The starting design was a nanobody against a bacterial addiction module antidote protein of the HigA family. Its CDR1 lay across a largely helical face of the target, with CDR2 and CDR3 adding contacts alongside. The structures and outcomes described here all came from computation rather than measurement. Residues are numbered sequentially along each chain, without an antibody numbering scheme.

Target sequence: MSIRTEDLATMDFSDVATGEKLPPIHPGEILLEEFLKPMGITQYRLAKEIGVPQRRIGEIVAGKRAITADTGLRLSRFFGLNDSFWVGLQTDYDVEMARDKLADTLVAIQPWKENHQTFS

Starting design: QVQLQESGGGLVQAGGSLRVSCAASGRPSYIYNTAWFRQAPGKEREFLAAMLASESTHYGDSVRGRFTISRDYAKNSVDLQLDGLRPEDTAVYYCAAQHAGPFSFRVEEFAYWGQGTQVTVSS

In silico complex, binder last:
Amino acid sequence: MSIRTEDLATMDFSDVATGEKLPPIHPGEILLEEFLKPMGITQYRLAKEIGVPQRRIGEIVAGKRAITADTGLRLSRFFGLNDSFWVGLQTDYDVEMARDKLADTLVAIQPWKENHQTFS
Amino acid sequence: QVQLQESGGGLVQAGGSLRVSCAASGRPSYIYNTAWFRQAPGKEREFLAAMLASESTHYGDSVRGRFTISRDYAKNSVDLQLDGLRPEDTAVYYCAAQHAGPFSFRVEEFAYWGQGTQVTVSS
Repeated sequence: MSIRTEDLATMDFSDVATGEKLPPIHPGEILLEEFLKPMGITQYRLAKEIGVPQRRIGEIVAGKRAITADTGLRLSRFFGLNDSFWVGLQTDYDVEMARDKLADTLVAIQPWKENHQTFS
Repeated sequence: QVQLQESGGGLVQAGGSLRVSCAASGRPSYIYNTAWFRQAPGKEREFLAAMLASESTHYGDSVRGRFTISRDYAKNSVDLQLDGLRPEDTAVYYCAAQHAGPFSFRVEEFAYWGQGTQVTVSS
């Protein structure tokens, strides 16, 4: 017996992808879709429980505001997660956004070890 | 949304070791409570181990001390190291995920499932 999964495209994180770029997932999308909605917690209730303005939660969820260390620690405490959980999601997002923008620039940078292996 | 794919199954001699891997795509694996189950023919699906989003771990009684669950952030996976394998460990090994929150090992509480990887332990 096999368990049917939703027909989602498998994302390949290797450099062999030739199709459309898949955008990085903003931590606000994770907060809304994977935490608040399944748990039945409103943005208002969350903001109240962690002691931040509701507008801040709304902007995070909308993808318009980064999760800072301060907000990330409050969220981690509330959900019973490690301190780096939300800041880690934000860092992953920021790195992927930058990598997409800097792709050509990064390949032009010579790694120190590779460059200096030719100076024997 | 998240898609899970197991790998690393195969044939191994009794007493041997094997590592099975549950790779996630579409979402970071660490935002979920992720668990390993197994099912032998004619038997019910059995809970083996879980890695929670909080990084807490849980083990089923039948595998405590022999199996070790771990997270690999670089591969976006939750792995299960199978040591001291016995013929009765022969089964299809499944990974599954549930949203973070109160943990439950019950099969019906898991929304996302891989297709399974066969582990066969010979005498």

In CDR1, the binder's R27 formed salt bridges with target E29 and E34, while its Y30 and I31 covered hydrophobic surface around target F85. Binder Y32 and H99 both hydrogen-bonded to target E34, binder E55 hydrogen-bonded to target N82, and binder A100 rested against target F35.

The first step made the binder edits R27V and I31E. Besides its salt bridges, R27 had leaned on target I25 and I30, and I31 had sat among target I30, E34, F35 and F85. Predicted binding was far weaker, and the nanobody could not be placed reliably. Removing a positive charge and adding a negative one near target glutamates probably made a poor match.

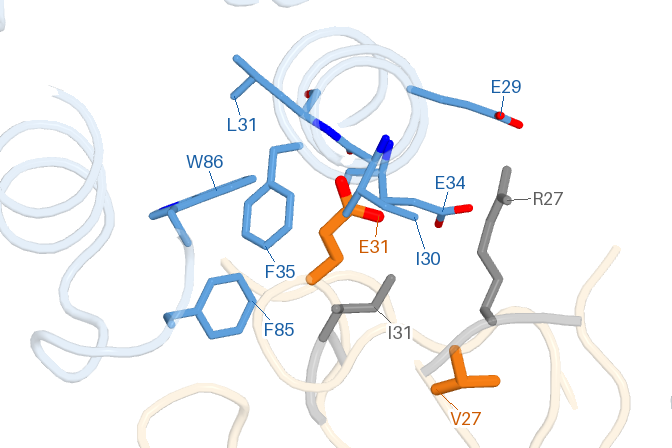
I31E and R27V near target E29, I30, E34 and F85, with old side chains gray, new ones orange and target residues blue. The close-ups each come from a single predicted structure, whose polar contacts are dashed; the description keeps to bonds found in a majority of the models.

The next step, also from the starting design, combined G26D, Y30L, Y32T and S54N. Y30 had contacted target F85 and L89 and hydrogen-bonded to D92, and Y32 had bonded to target E34. G26 had only grazed target I25, and S54 target G80 and L81. The variant ranked far worse, with no dependable pose. Threonine may be too short to reach E34, though any of the edits could have contributed.

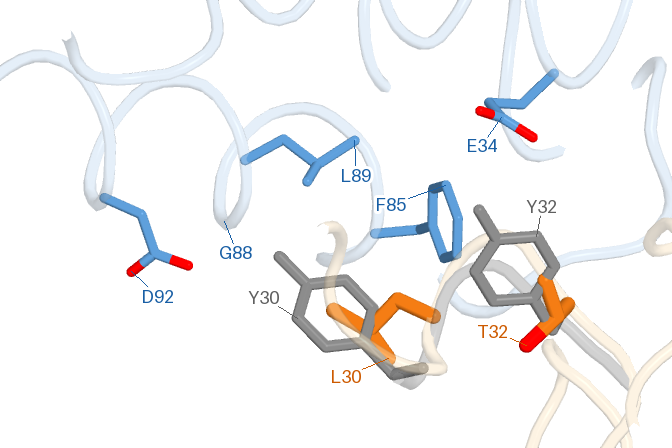
Y30L and Y32T with target E34, F85, L89 and D92.

Y30L was then paired with S54I, again replacing the ring against target F85 and L89 and the serine near target G80 and L81. This pair underperformed badly in silico. Its placement was uncertain, and the contacts did not reveal which edit was responsible.

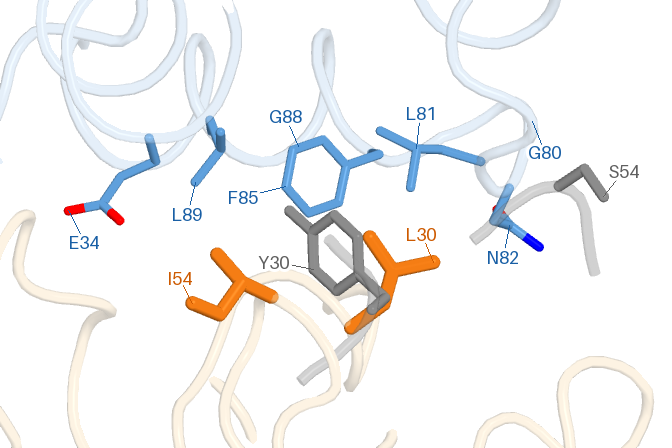
Y30L and S54I with target L81, N82, F85 and L89.

G26Y and Y32S enlarged the glycine beside target I25 and shortened the tyrosine bonded to target E34. The modelled interface deteriorated sharply, leaving no trustworthy pose. Serine keeps a hydroxyl but holds it much nearer the backbone, probably beyond the glutamate's reach.

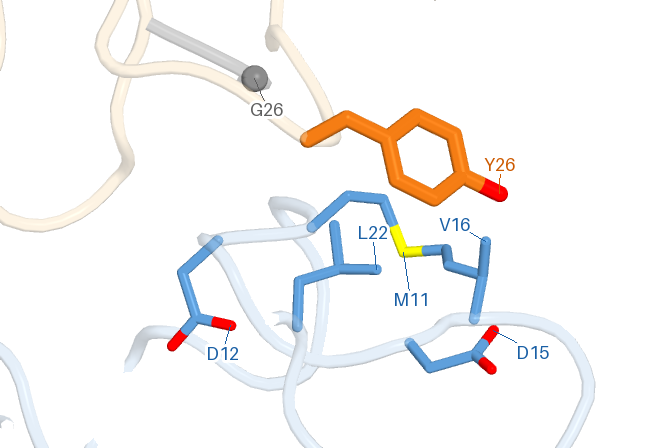
G26Y with target M11, D12, D15, V16 and L22.

In CDR3 came H99Y and V107T. H99 had touched target E34 and P38, hydrogen-bonding to both the side chain and backbone of E34, whereas V107 had no lasting contact. Predicted affinity was higher, and both edits were carried into a new best design so far. Y99 lay against E34 and P38 without the histidine's hydrogen bonds, and T107 stayed clear of the target. A broader ring may suit the proline's nonpolar surface, but neither edit was tested alone.

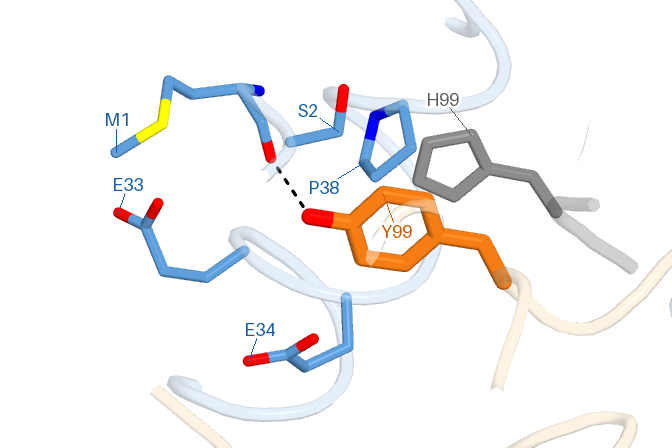
H99Y with target E33, E34 and P38.

On that design, the next step made I31G, Y32R, Y99R and Y112N. I31 now contacted target I30, E34, F85 and L89. Both Y32 and Y99 lay against target E34, which Y112 just brushed. The result ranked far worse and had no reliable pose. Arginines might seem natural partners for a glutamate, but they probably could not replace the fit of the rings and the isoleucine.

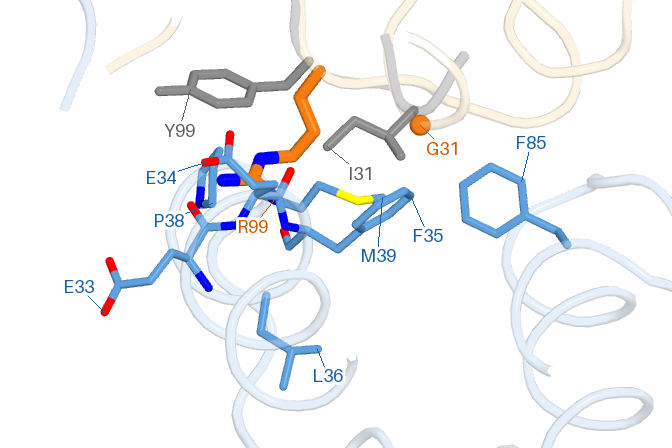
Y99R and I31G with target E34, F35, P38 and F85.

P28Y, I31L, Y32H and Y112V followed. P28 had lightly touched target L89, I31 had occupied the hydrophobic patch, and Y32 and, faintly, Y112 had met target E34. Predicted binding fell steeply, with no settled placement. Leucine and histidine are fairly conservative replacements, so exact shape may matter, although losing the proline could also have loosened CDR1.

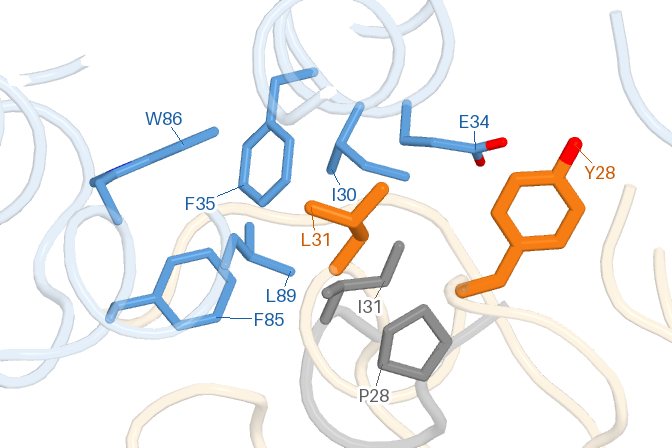
I31L and P28Y with target I30, E34, F85 and L89.

Y30S and I31V trimmed two neighbours that had both contacted target F85 and L89. The variant ranked far below the best design so far, and its pose was unresolved. Shrinking both at once may have left too little nonpolar surface against that helix.

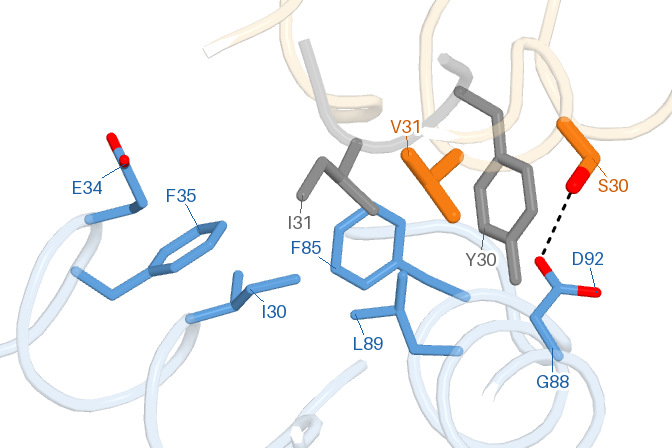
I31V and Y30S with target I30, F35, F85 and L89.

Another step made Y99P and Y112L, replacing the ring on target E34 and P38 and the one at the fringe of E34. Predicted affinity was much lower, and no convincing pose emerged. Proline lacks tyrosine's reach and restricts the backbone, so it may have distorted CDR3.

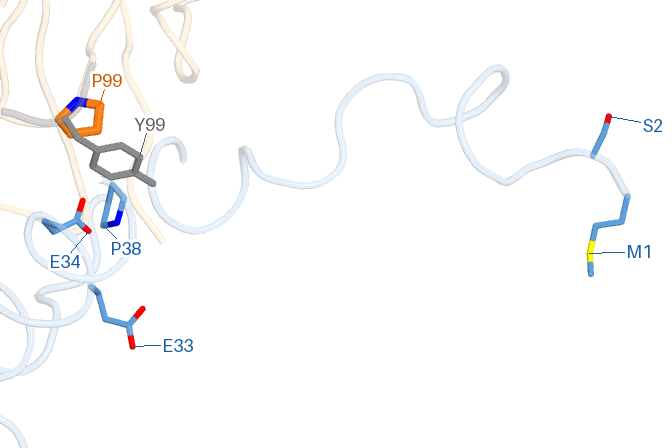
Y99P with target E33, E34 and P38.

Next came Y30S, S54D, G101F and F103Q. Y30 had rested on target F85 and L89, S54 had skimmed target G80, L81 and N82, and neither G101 nor F103 had held a contact. The modelled interface improved, and this became the best design so far, with all four edits kept. The pose shifted. F101 settled against target P38 and M39, and D54 met target L81 and made a backbone hydrogen bond with N82. S30 only grazed target F85, and Q103 made no lasting contact. The new CDR2 and CDR3 contacts plausibly outweighed the lost tyrosine, though the credit could not be divided. Since Y30S was tolerated here, suspicion for its earlier pairing moved toward I31V.

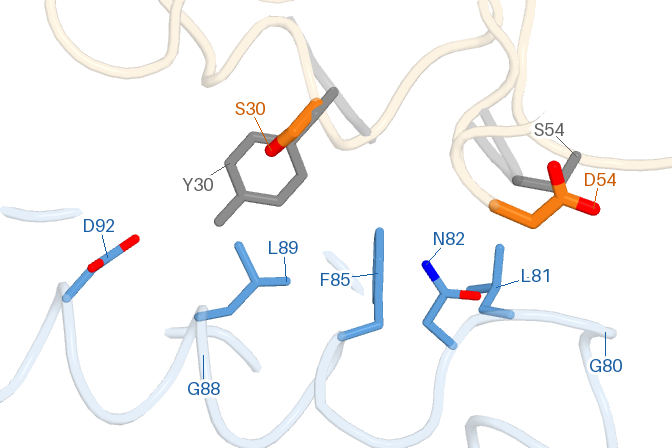
Y30S and S54D with target L81, N82, F85 and L89.

From there, a step introduced I31A, Y32F, A53S and Y112T. I31 and Y32 had kept their contacts, including those with target E34. A53 had brushed target L81 and F85, and Y112 no longer touched the target steadily. The variant underperformed heavily in silico and could not be positioned with confidence. Alanine would cover less of the hydrophobic patch, and phenylalanine lacks the hydroxyl to bond with E34.

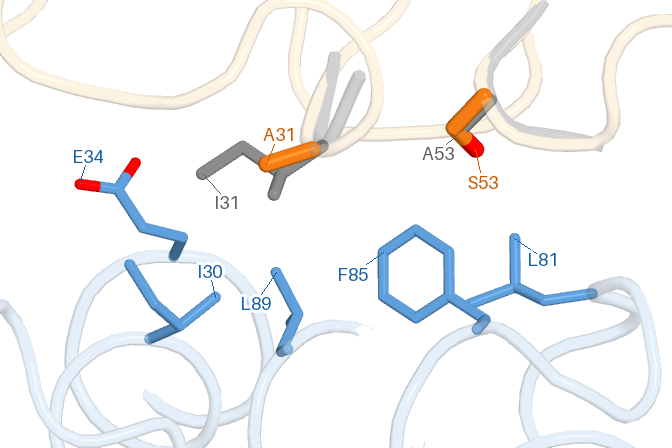
I31A and A53S with target I30, E34, L81 and F85.

P28F, I31P, Y32D and F101L altered the binder's contacts with target L89, the patch around F85, E34, and P38 and M39, respectively. The modelled interface deteriorated severely, with no clear pose. Moving a proline could have reshaped CDR1, and an aspartate would likely repel target E34.

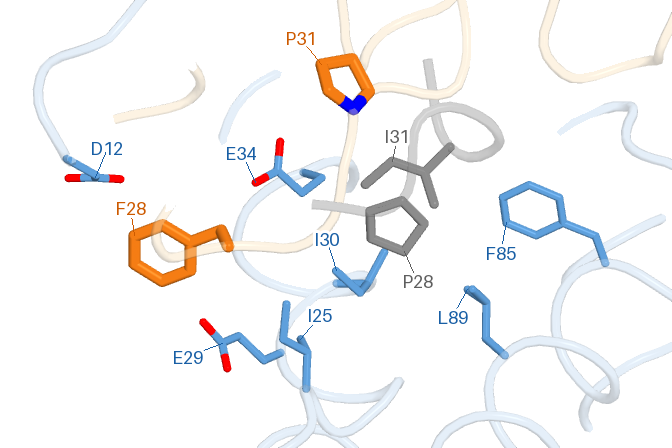
I31P and P28F with target I25, I30, F85 and L89.

Y32K, A53W, Y99F and Y112I changed both tyrosines on target E34, the alanine near target L81 and F85, and a tyrosine out of contact. Predicted binding was much weaker and the placement unreliable. Tryptophan may have crowded the interface, and a flexible lysine may have been a poor substitute for a ring despite its complementary charge.

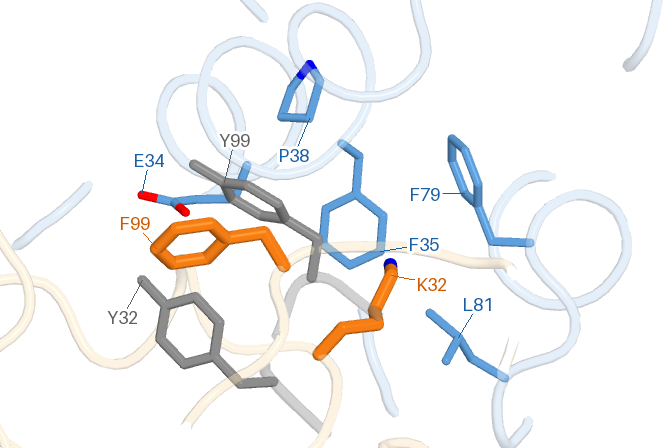
Y99F and Y32K with target E34, F35 and P38.

Y99F was also tried with A100R. Y99 had lain on target E34 and P38, and A100 against target F35. The pair ranked far worse, without a dependable pose. Since phenylalanine keeps the ring, a long, charged arginine in the alanine's hydrophobic spot seemed the likelier cause.

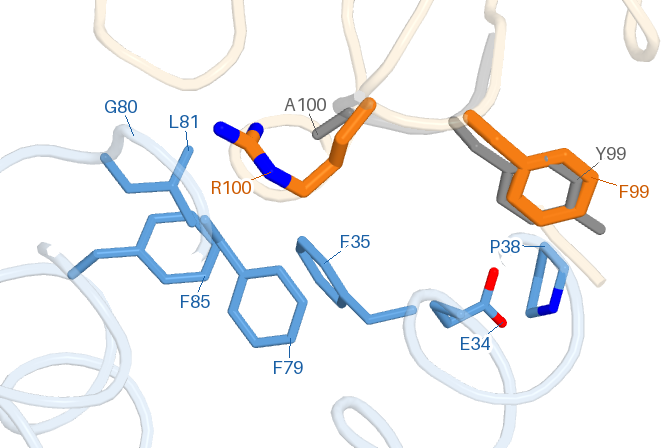
Y99F and A100R with target E34, F35 and P38.

G26A, Y99K, A100S and A111L came next. G26 had grazed target I25, Y99 and A100 had covered target E34, P38 and F35, and A111 had made no stable contact. Predicted affinity dropped a long way, and the pose was uncertain. More polar side chains probably suited the nonpolar F35 and P38 poorly.

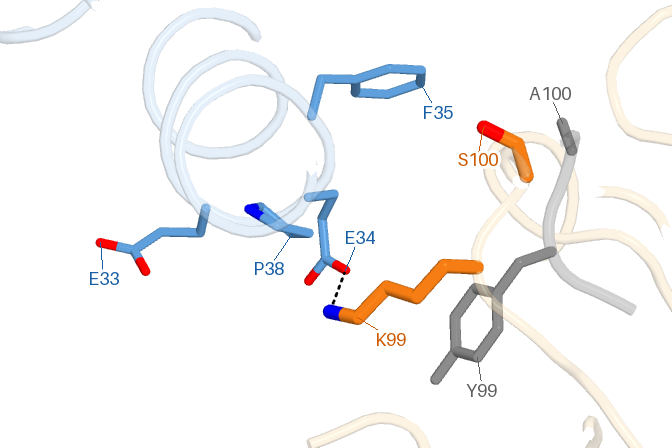
Y99K and A100S with target E33, E34, F35 and P38.

R27N and D54G replaced the arginine salt-bridged to target E29 and E34 and the aspartate against target L81 and N82. The design ranked much worse, with no reliable placement. Asparagine cannot form salt bridges and glycine has no side chain to offer L81, so both loops may have lost their hold.

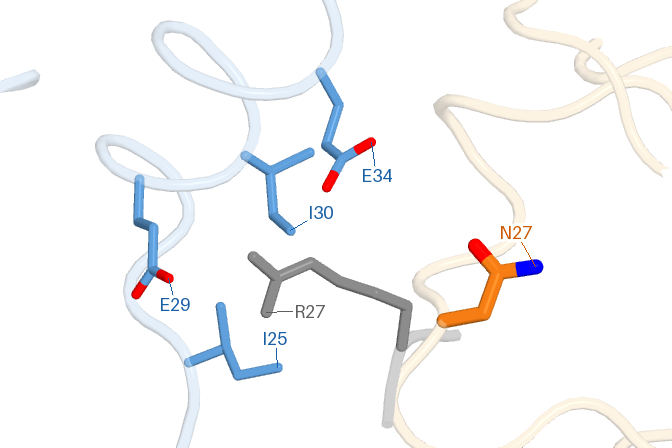
R27N with target I25, E29, I30 and E34.

A further step made P28L, S30D, Y32F and Y99I. P28 and S30 had lightly touched target L89 and F85, respectively, Y32 had bonded to target E34, and Y99 had lain on E34 and P38. The variant greatly underperformed in silico, and its pose remained unsettled. Losing the hydroxyl at binder position 32 and the ring at 99 may have loosened the grip around E34.

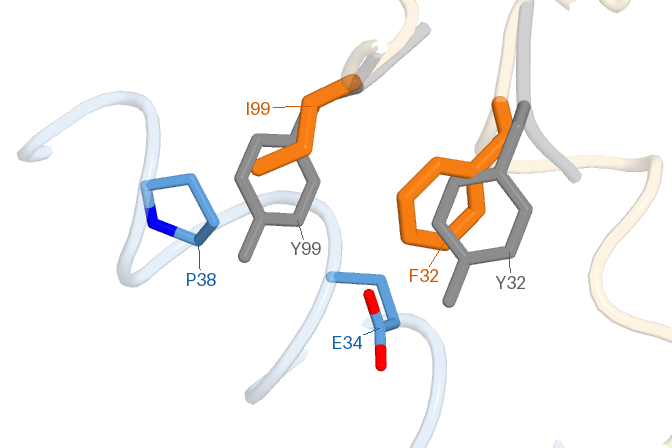
Y99I and Y32F with target E34 and P38.

The best design overall carried Y30S, S54D, H99Y, G101F, F103Q and V107T. It ranked far better than the starting design, and its interface was predicted with confidence.

Final design: QVQLQESGGGLVQAGGSLRVSCAASGRPSSIYNTAWFRQAPGKEREFLAAMLADESTHYGDSVRGRFTISRDYAKNSVDLQLDGLRPEDTAVYYCAAQYAFPQSFRTEEFAYWGQGTQVTVSS

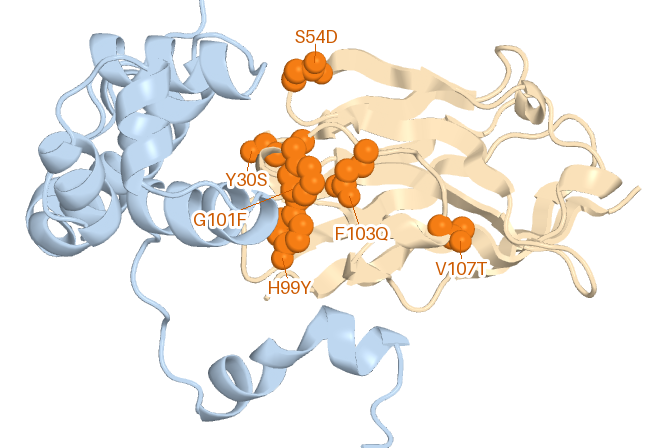
The whole final complex, with the target pale blue, the binder pale orange and side chains that differ from the start as orange spheres.

The predictions favor a binder that surrounds target E34 and covers the hydrophobic surface beside it. In CDR1, that means an arginine at 27 for target E29 and E34, an isoleucine at 31 against target I30, F85 and L89, and a tyrosine at 32 to hydrogen-bond with E34. Every variant that changed one of these ranked far worse, although always with other edits present. Binder position 30 could make do with a serine in the final design.

In CDR3, the predictions favor a tyrosine at 99 on target E34 and P38, a small nonpolar residue at 100 against target F35, and an aromatic ring at 101 on target P38 and M39. In CDR2, they favor an aspartate at 54 beside target L81 and N82. They argue against acidic residues facing the target's glutamates, charged or polar side chains on its hydrophobic patch, and even conservative swaps at binder positions 31 and 32.